# Nanobody design against a Porphyromonas site-specific integrase

The nanobody covered a helical surface on a site-specific integrase from an uncultured Porphyromonas species, where a patch of nonpolar and aromatic side chains lay among charged ones. All structures and binding effects described here are predictions rather than measurements, and may be mistaken.

Target, possibly a single domain of the protein: MMDEQKLPELVEDFREYLTLGRNLSPNTIKSYTFDLKHLYEYASDQGLEVLKLTYPDLEHFLAYLADLGLDTRSMARVVSGVRAFYRYLFVEEIIESNPTDLLEAPRIGRRLPEVLTVEEIDRIIDSIDL

Starting nanobody: QVQLQESGGGLVQAGGSLRLSCAASGNTSSILATGWYRQAPGKEREFVASIDFFGETDYADSVKGRFTISRDNAKNTVYLQMNSLKPEDTAVYYCAVGSRFETRRPSDYDYWGQGTQVTVSS

Folding the sequences together gives this model.
């Protein structure tokens, strides 16, 4: 009910958490904050709320960034920042479950899913007649 | 859909102060930035100040140090505190909101208020 009233404060509190609780450098905090801007714009474009994003939503977000041409190193940074943000939200009991528990960066031995879901495959097949 | 209502405009002597308010209602969950613009007669609308969802602010050079933008999230309201007003600040002031963190151009904003008149007498 009152979640919208606290969203801007959450990001500021997260920055403070990174500074004081994690002792991260200003450059790292700036990078994570920049990456969160992408997440918020994506959620807005999709009509989704950042606090309610699911694991599949986050996979689609990362796939979207990959399609824009982000390299593997940038993707790893984005995943790290997103995981840190949702872990913070979960630890502070702002969300009830952490959607990033299975989210992994595209690294050696692990990559973002290349395979579309059954629903996505079905939608593509249905649209071929275009 | 978002509705915006500006208030707080009026007539003030040079050197005086006013505080403008921009109250947002409707589907406000997608708002990532709020900006203030102004338009004097015969001139184009110009950027004044902005605040984004993360609390980062930006100001036109002509108002830096005199104007302060702030936000009350509980009321879905953004304020523009205008101090040391000059006759050249006379304009219709508009608030606008958008779903992007870029804030300097009118095209960055999706919804606009009707405007409130600020008149600074010499």
């Amino acid at each position: 009910m009152m979640d919208e009233q606290k969203l801007p404060e959450l990001v500021e509190d997260f920055r403070e958490y990174l500074t004081l609780g994690r002792n991260l450098s200003p450059n790292t905090i700036k990078s994570y904050t920049f990456d969160l801007k992408h997440l918020y714009e994506y959620a807005s474009d999709q009509g989704l709320e950042v606090l309610k994003l699911t694991y599949p939503d986050l996979e689609h977000f990362l796939a979207y960034l990959a399609d824009l041409g982000l390299d593997t190193r940038s993707m790893a940074r984005v995943v790290s920042g997103v995981r840190a943000f949702y872990r913070y939200l979960f630890v502070e009991e702002i969300i009830e479950s952490n959607p990033t528990d299975l989210l992994e960066a595209p690294r050696i031995g692990r990559r973002l899913p290349e395979v579309l879901t059954v629903e996505e495959i079905d939608r593509i097949i249905d649209s071929i007649d275009l | 859909q978002v509705q915006l209502q500006e208030s707080g405009g009026g007539l003030v002597q040079a050197g005086g102060s006013l505080r403008l308010s921009c109250a947002a209602s409707g589907n406000t969950s997608s708002i990532l930035a709020t900006g203030w613009y102004r338009q004097a007669p015969g001139k184009e609308r110009e950027f004044v100040a902005s605040i984004d969802f993360f609390g980062e602010t930006d100001y036109a050079d002509s108002v830096k140090g005199r104007f302060t933008i702030s936000r009350d999230n509980a009321k879905n309201t953004v304020y523009l505190q205008m101090n040391s007003l000059k006759p050249e600040d006379t304009a219709v002031y508009y608030c606008a909101v958008g779903s992007r963190f870029e804030t300097r151009r009118p095209s960055d904003y999706d919804y606009w208020g009707q405007g409130t008149q600020v008149t600074v007498s010499s």

Residues are numbered sequentially along each chain, not by an antibody scheme. At the start, the binder's L32 in CDR1, F53 and F54 in CDR2, and F101 in CDR3 gathered around target Y40. Binder E56 formed salt bridges with target R15 and K37, and binder R100 with target D45. Framework residues R71 and N73 rested on target P8. In each round, a script made replacements in the parent, meaning the best design so far, and the variant was compared with it.

Round 1. S30T+F53Y+F54L+F101Y was predicted to diminish binding sharply. In the parent, F53 lay against target L7, P8 and Y40, F54 against V11, T33, L36, K37 and Y40, and F101 against K37, Y40 and E41, while S30 only grazed target S44. The variant could not be placed with confidence. Partly burying new hydroxyls or losing the ring at 54 may have been costly, but the effects could not be separated. The parent was kept.

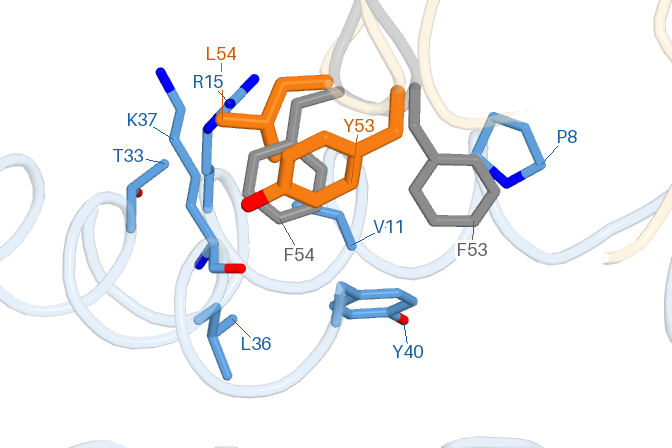
F54L and F53Y in the parent's pose near target P8, V11, K37 and Y40, with old side chains gray, new ones orange and target residues blue. Each close-up shows one of several predicted models, with close polar atoms joined by dashes; the text counts only contacts that most of the models share.

Round 2. D52A alone made the nanobody far less likely to bind, by the model. This CDR2 aspartate had made only marginal contact with target K37, yet the alanine variant had no reliable pose. The carboxylate may have offset the lysine's charge or helped shape the loop carrying F53 and F54. D52 stayed.

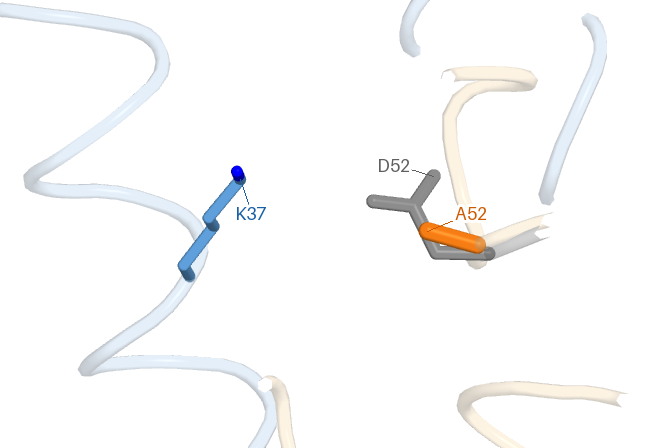
D52A in the parent's pose, beside target K37.

Round 3. With S29N+F53G+F54L+F101W, predicted binding was greatly diminished. Binder S29 had merely brushed target E4, but the other three residues all pressed on target Y40. Glycine removed one ring, leucine shrank another and tryptophan enlarged the third, which plausibly spoiled their joint fit. No convincing complex emerged, and the parent stood.

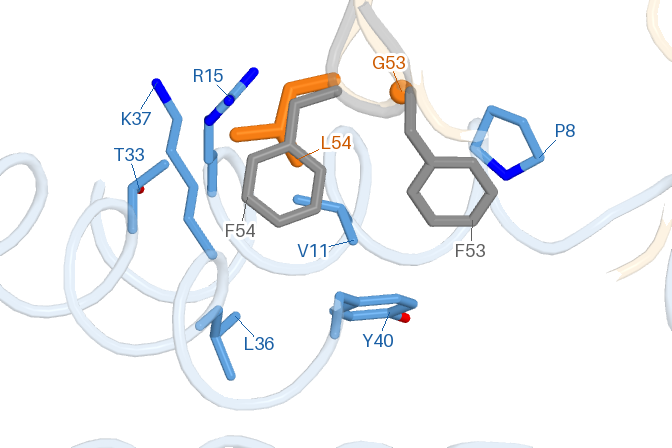
F54L and F53G in the parent's pose, with target P8, V11, L36 and Y40.

Round 4. The model rated L32V+F54Y+S99A+R100Q less likely to bind. The nanobody took a different pose, in which V32 touched target F34 instead of Y40 and E41. Binder Y54 left the phenylalanine's site to lie on target K30 and hydrogen-bond to the F34 backbone. Binder S99 had skimmed target E41 and S44, whereas A99 made a backbone hydrogen bond with target R77. Q100 lost the arginine's contacts with target E41 and D45. The new contacts apparently did not make up for the old, and nothing was carried forward.

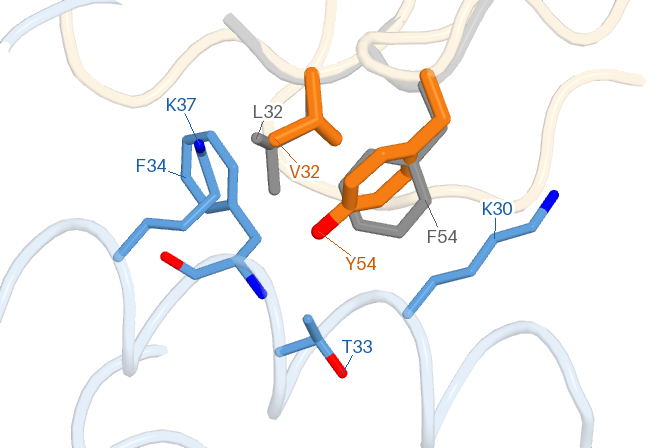
F54Y and L32V with the parent overlaid on the variant's pose, near target K30, T33, F34 and K37.

Round 5. S29A+D52G+F53R+F101A left the design much less likely to bind, by the model. It removed the binder's acid near target K37, put a charge where F53 had met nonpolar target L7 and P8, and stripped the ring from position 101. Any of these could explain why no dependable pose was found. The set was dropped.

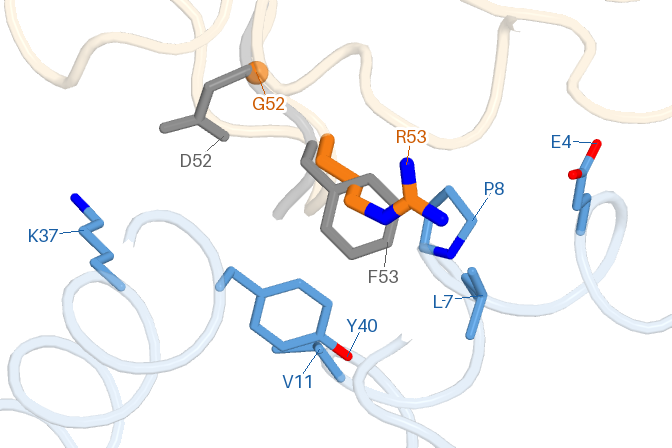
F53R and D52G in the parent's pose, with target L7, P8, K37 and Y40.

Round 6. T28L+S29V+F53L+E56D was predicted to boost binding. Binder L53 kept the contacts with target L7, P8 and Y40 and also reached V11, suggesting that a branched aliphatic side chain fitted this patch well. The shorter D56 preserved the salt bridges to target R15 and K37. Binder V29 settled against target E49, whereas the serine had brushed E4, and position 28 still had no lasting contact. Elsewhere, binder R100 stopped leaning on target E41. No single replacement could be credited, and all four passed into the new parent.

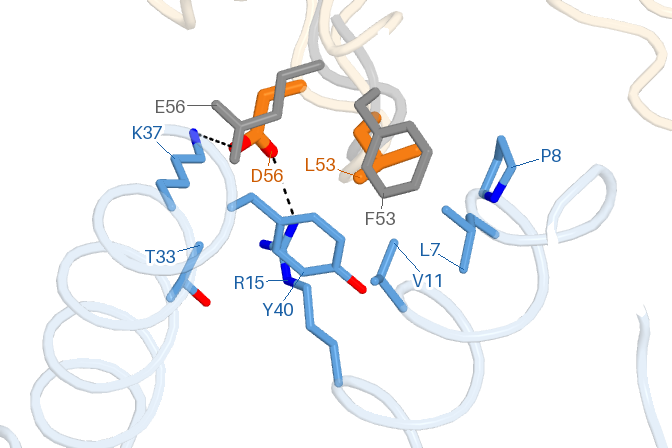
F53L and E56D with target L7, P8, V11, R15, K37 and Y40.

Round 7. T34V left predicted binding about the same. Neither threonine nor the similarly shaped valine at this CDR1 position touched the target consistently, so the interface probably had little to gain or lose. The parent retained T34.

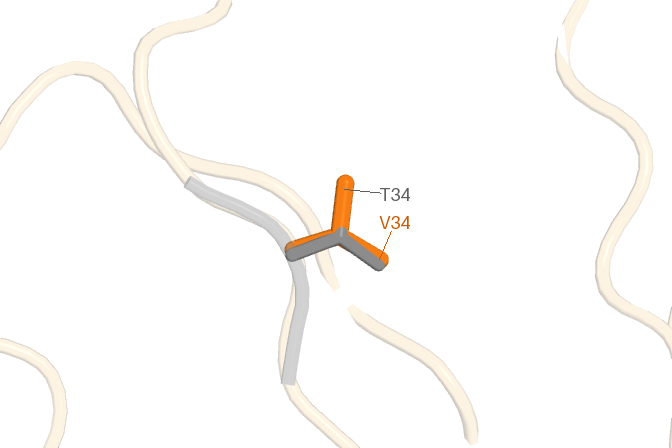
T34V, with no target residue near enough to draw.

Round 8. Binding was predicted to diminish steeply with D52T+L53F+R100T+F101Y. In the parent, D52 now formed a salt bridge with target K37, and R100 still paired with target D45. Neutral threonines could replace neither charge, and the other two replacements added bulk beside target Y40. The variant had no trustworthy pose to show which mattered most, and it was discarded.

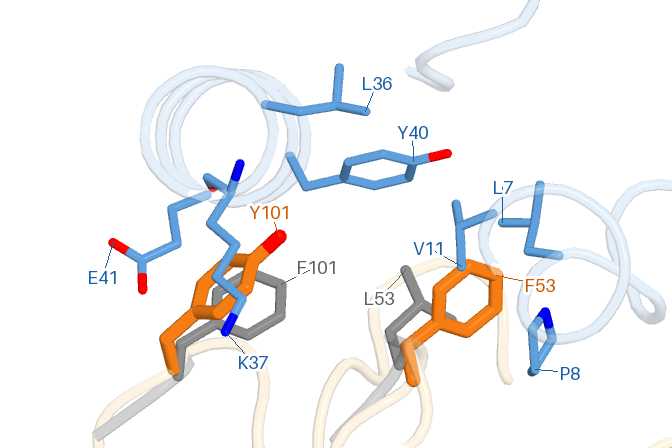
F101Y and L53F in the parent's pose, with target L7, P8, K37, Y40 and E41.

Round 9. R100S made binding less likely, by the model. The salt bridge to target D45 gave way to a faint contact between the serine and target E41, and binder R71 lost its hold on target P8. This isolated replacement suggested that the acidic edge of the site favored a long, positive side chain. Arginine was retained.

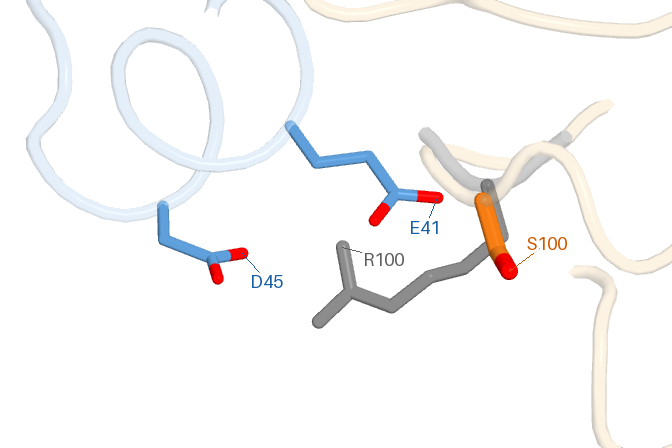
R100S beside target E41 and D45.

Round 10. After G26F, the nanobody was about as likely to bind as before, by the model. The CDR1 glycine had no stable contact with the target, and the added ring found none either. The parent was unchanged.

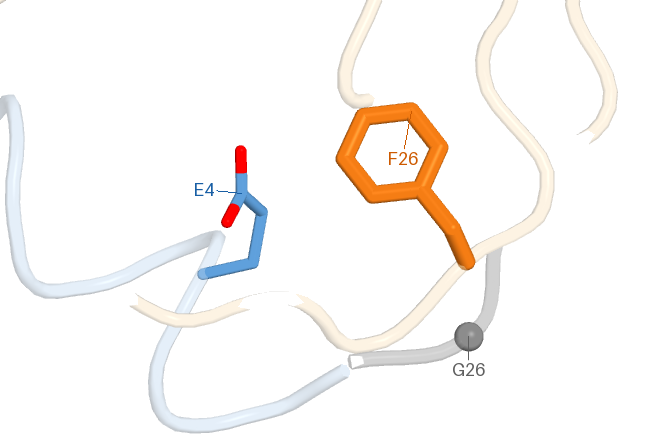
G26F with target E4.

Round 11. V29F+D52L+L53V+D56E greatly diminished predicted binding. Leucine at 52 could not pair with target K37, and the shorter valine at 53 may have fallen short of the patch around target V11. The set also enlarged the residue that had touched target E49 and restored the starting glutamate at 56. The model found no clear placement, so these causes remained conjecture and the parent stayed.

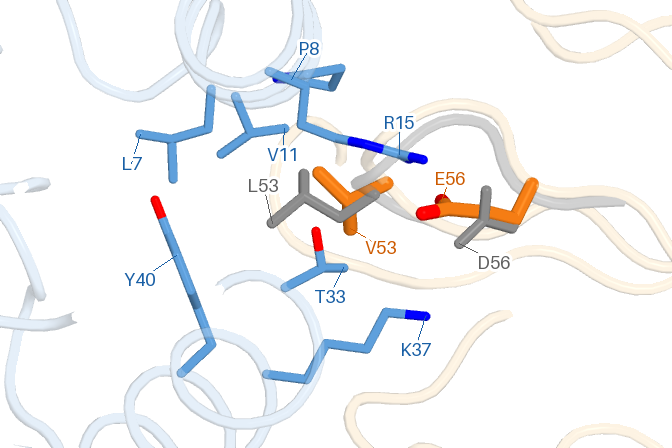
L53V and D56E in the parent's pose, with target L7, V11, R15, K37 and Y40.

Round 12. By the model, R100G was far less likely to bind than the parent. Like serine, glycine gave up the salt bridge to target D45, but this time no reliable pose remained. Extra flexibility in CDR3, next to the binder's F101, may explain the larger penalty. The replacement was not kept.

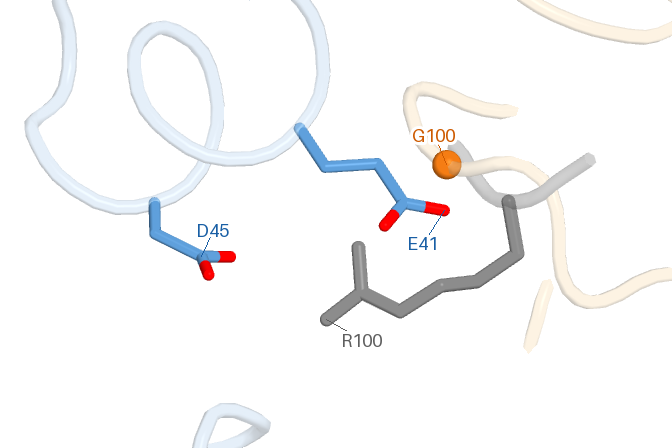
R100G with target E41 and D45.

Round 13. A33I was predicted to boost binding. Neither alanine nor isoleucine at this CDR1 position made steady contact with the target, so direct contacts did not explain the gain. The larger side chain may have supported the binding loops from within the nanobody. This variant became the parent, and its V29 lay against target E4 and L7 rather than E49.

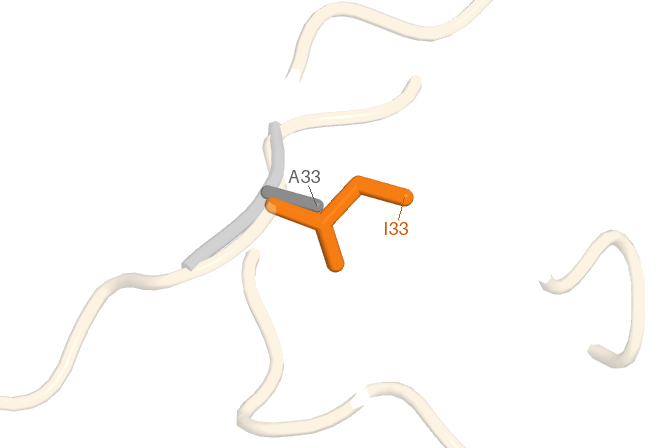
A33I, with no target residue within drawing range.

Round 14. L28Y+V29N+L53M+E102W made little difference to predicted binding. Binder position 28 lost a light touch on target Q5, and position 29 lost E4 and L7. M53 held target L7 and P8 but not V11 or Y40. In CDR3, W102 traded a salt bridge with target K37 for packing against F34, K37 and H38, while binder R71 lost a salt bridge to target E12. The tryptophan's broad surface may have offset the losses, though it was not tested alone. The parent was retained.

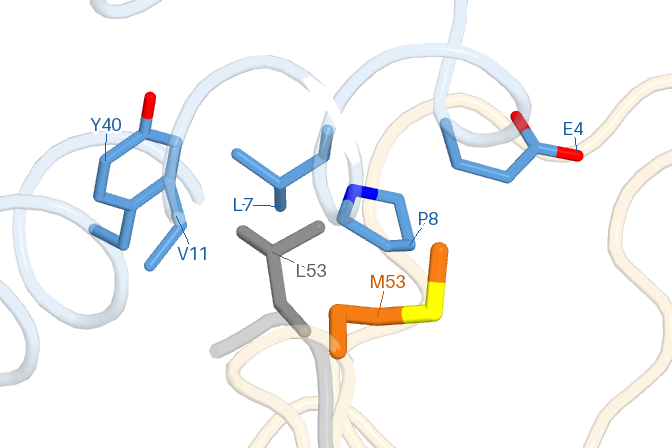
L53M with target E4, L7, P8, V11 and Y40.

Round 15. The model made G26P+D52F+L53F+G55S much less likely to bind. A bulky ring replaced the aspartate paired with target K37, and another replaced the leucine on the nonpolar patch. Neither binder glycine had been in steady contact, though replacing them could have strained the loops. The variant could not be positioned confidently and was set aside.

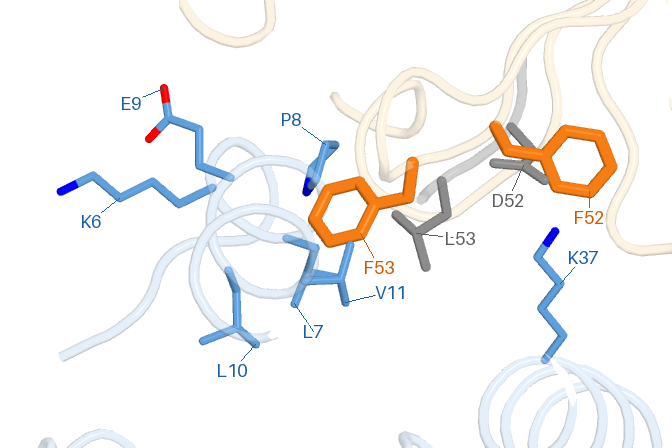
L53F and D52F in the parent's pose, with target L7, P8, V11 and K37.

Round 16. L28T+D52L+L53F+D56E was expected to diminish binding severely. Three replacements restored starting residues, at positions facing target Q5, the nonpolar patch, and R15 and K37. Those residues had been compatible with a defined pose at the start, whereas this variant had none. Loss of the bridge from binder D52 to target K37 was therefore the likeliest cause, in line with round 2. The parent stood.

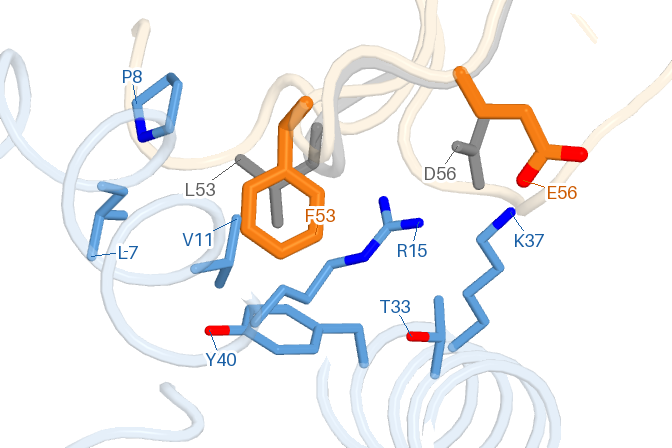
L53F and D56E in the parent's pose, with target P8, V11, R15, K37 and Y40.

Round 17. Predicted binding was essentially unchanged by L28I. The leucine had only grazed target Q5 and the isoleucine made no lasting contact, suggesting that this peripheral touch mattered little. L28 was kept.

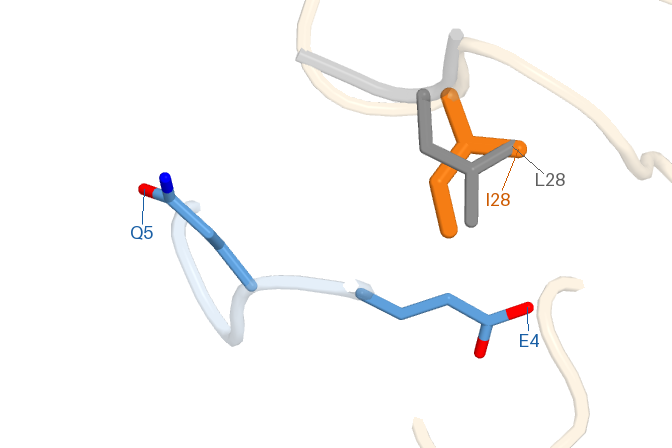
L28I near target E4 and Q5.

The best design overall came from round 13 and carried T28L+S29V+A33I+F53L+E56D. By the model, it was far more likely to bind than the starting nanobody, although its interface was predicted with only moderate confidence.

Final nanobody: QVQLQESGGGLVQAGGSLRLSCAASGNLVSILITGWYRQAPGKEREFVASIDLFGDTDYADSVKGRFTISRDNAKNTVYLQMNSLKPEDTAVYYCAVGSRFETRRPSDYDYWGQGTQVTVSS

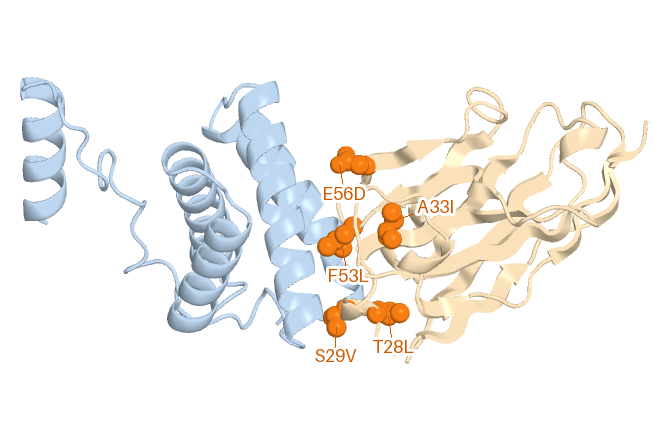
The whole final complex, with the target pale blue, the binder pale orange and side chains that differ from the start as orange spheres.

Against this target, the predictions favored a nonpolar cluster of binder L32, L53, F54 and F101 around target Y40. Leucine at 53 covered target L7, P8 and V11 as well, and methionine was tolerated there in one combination. F54 spanned target V11, T33, L36 and K37 with a backbone hydrogen bond to R15, while F101 lay over target K37 and E41 with a backbone hydrogen bond to the latter. Every variant that replaced either phenylalanine fared worse, although always alongside other replacements.

Around that cluster, the predictions favored complementary charges: binder D52, D56 and E102 at target K37, D56 also at target R15, binder R100 at target D45, and binder R71 at target E12. Single replacements gave the clearest support to aspartate at 52 and arginine at 100, and to isoleucine over alanine at 33, away from direct contact. Lone replacements at 26, 28 and 34 offered no predicted gain. The changes to avoid, by the model, were removing the charge at 52 or 100 and, less certainly, resizing the rings at 54 and 101 or making them more polar.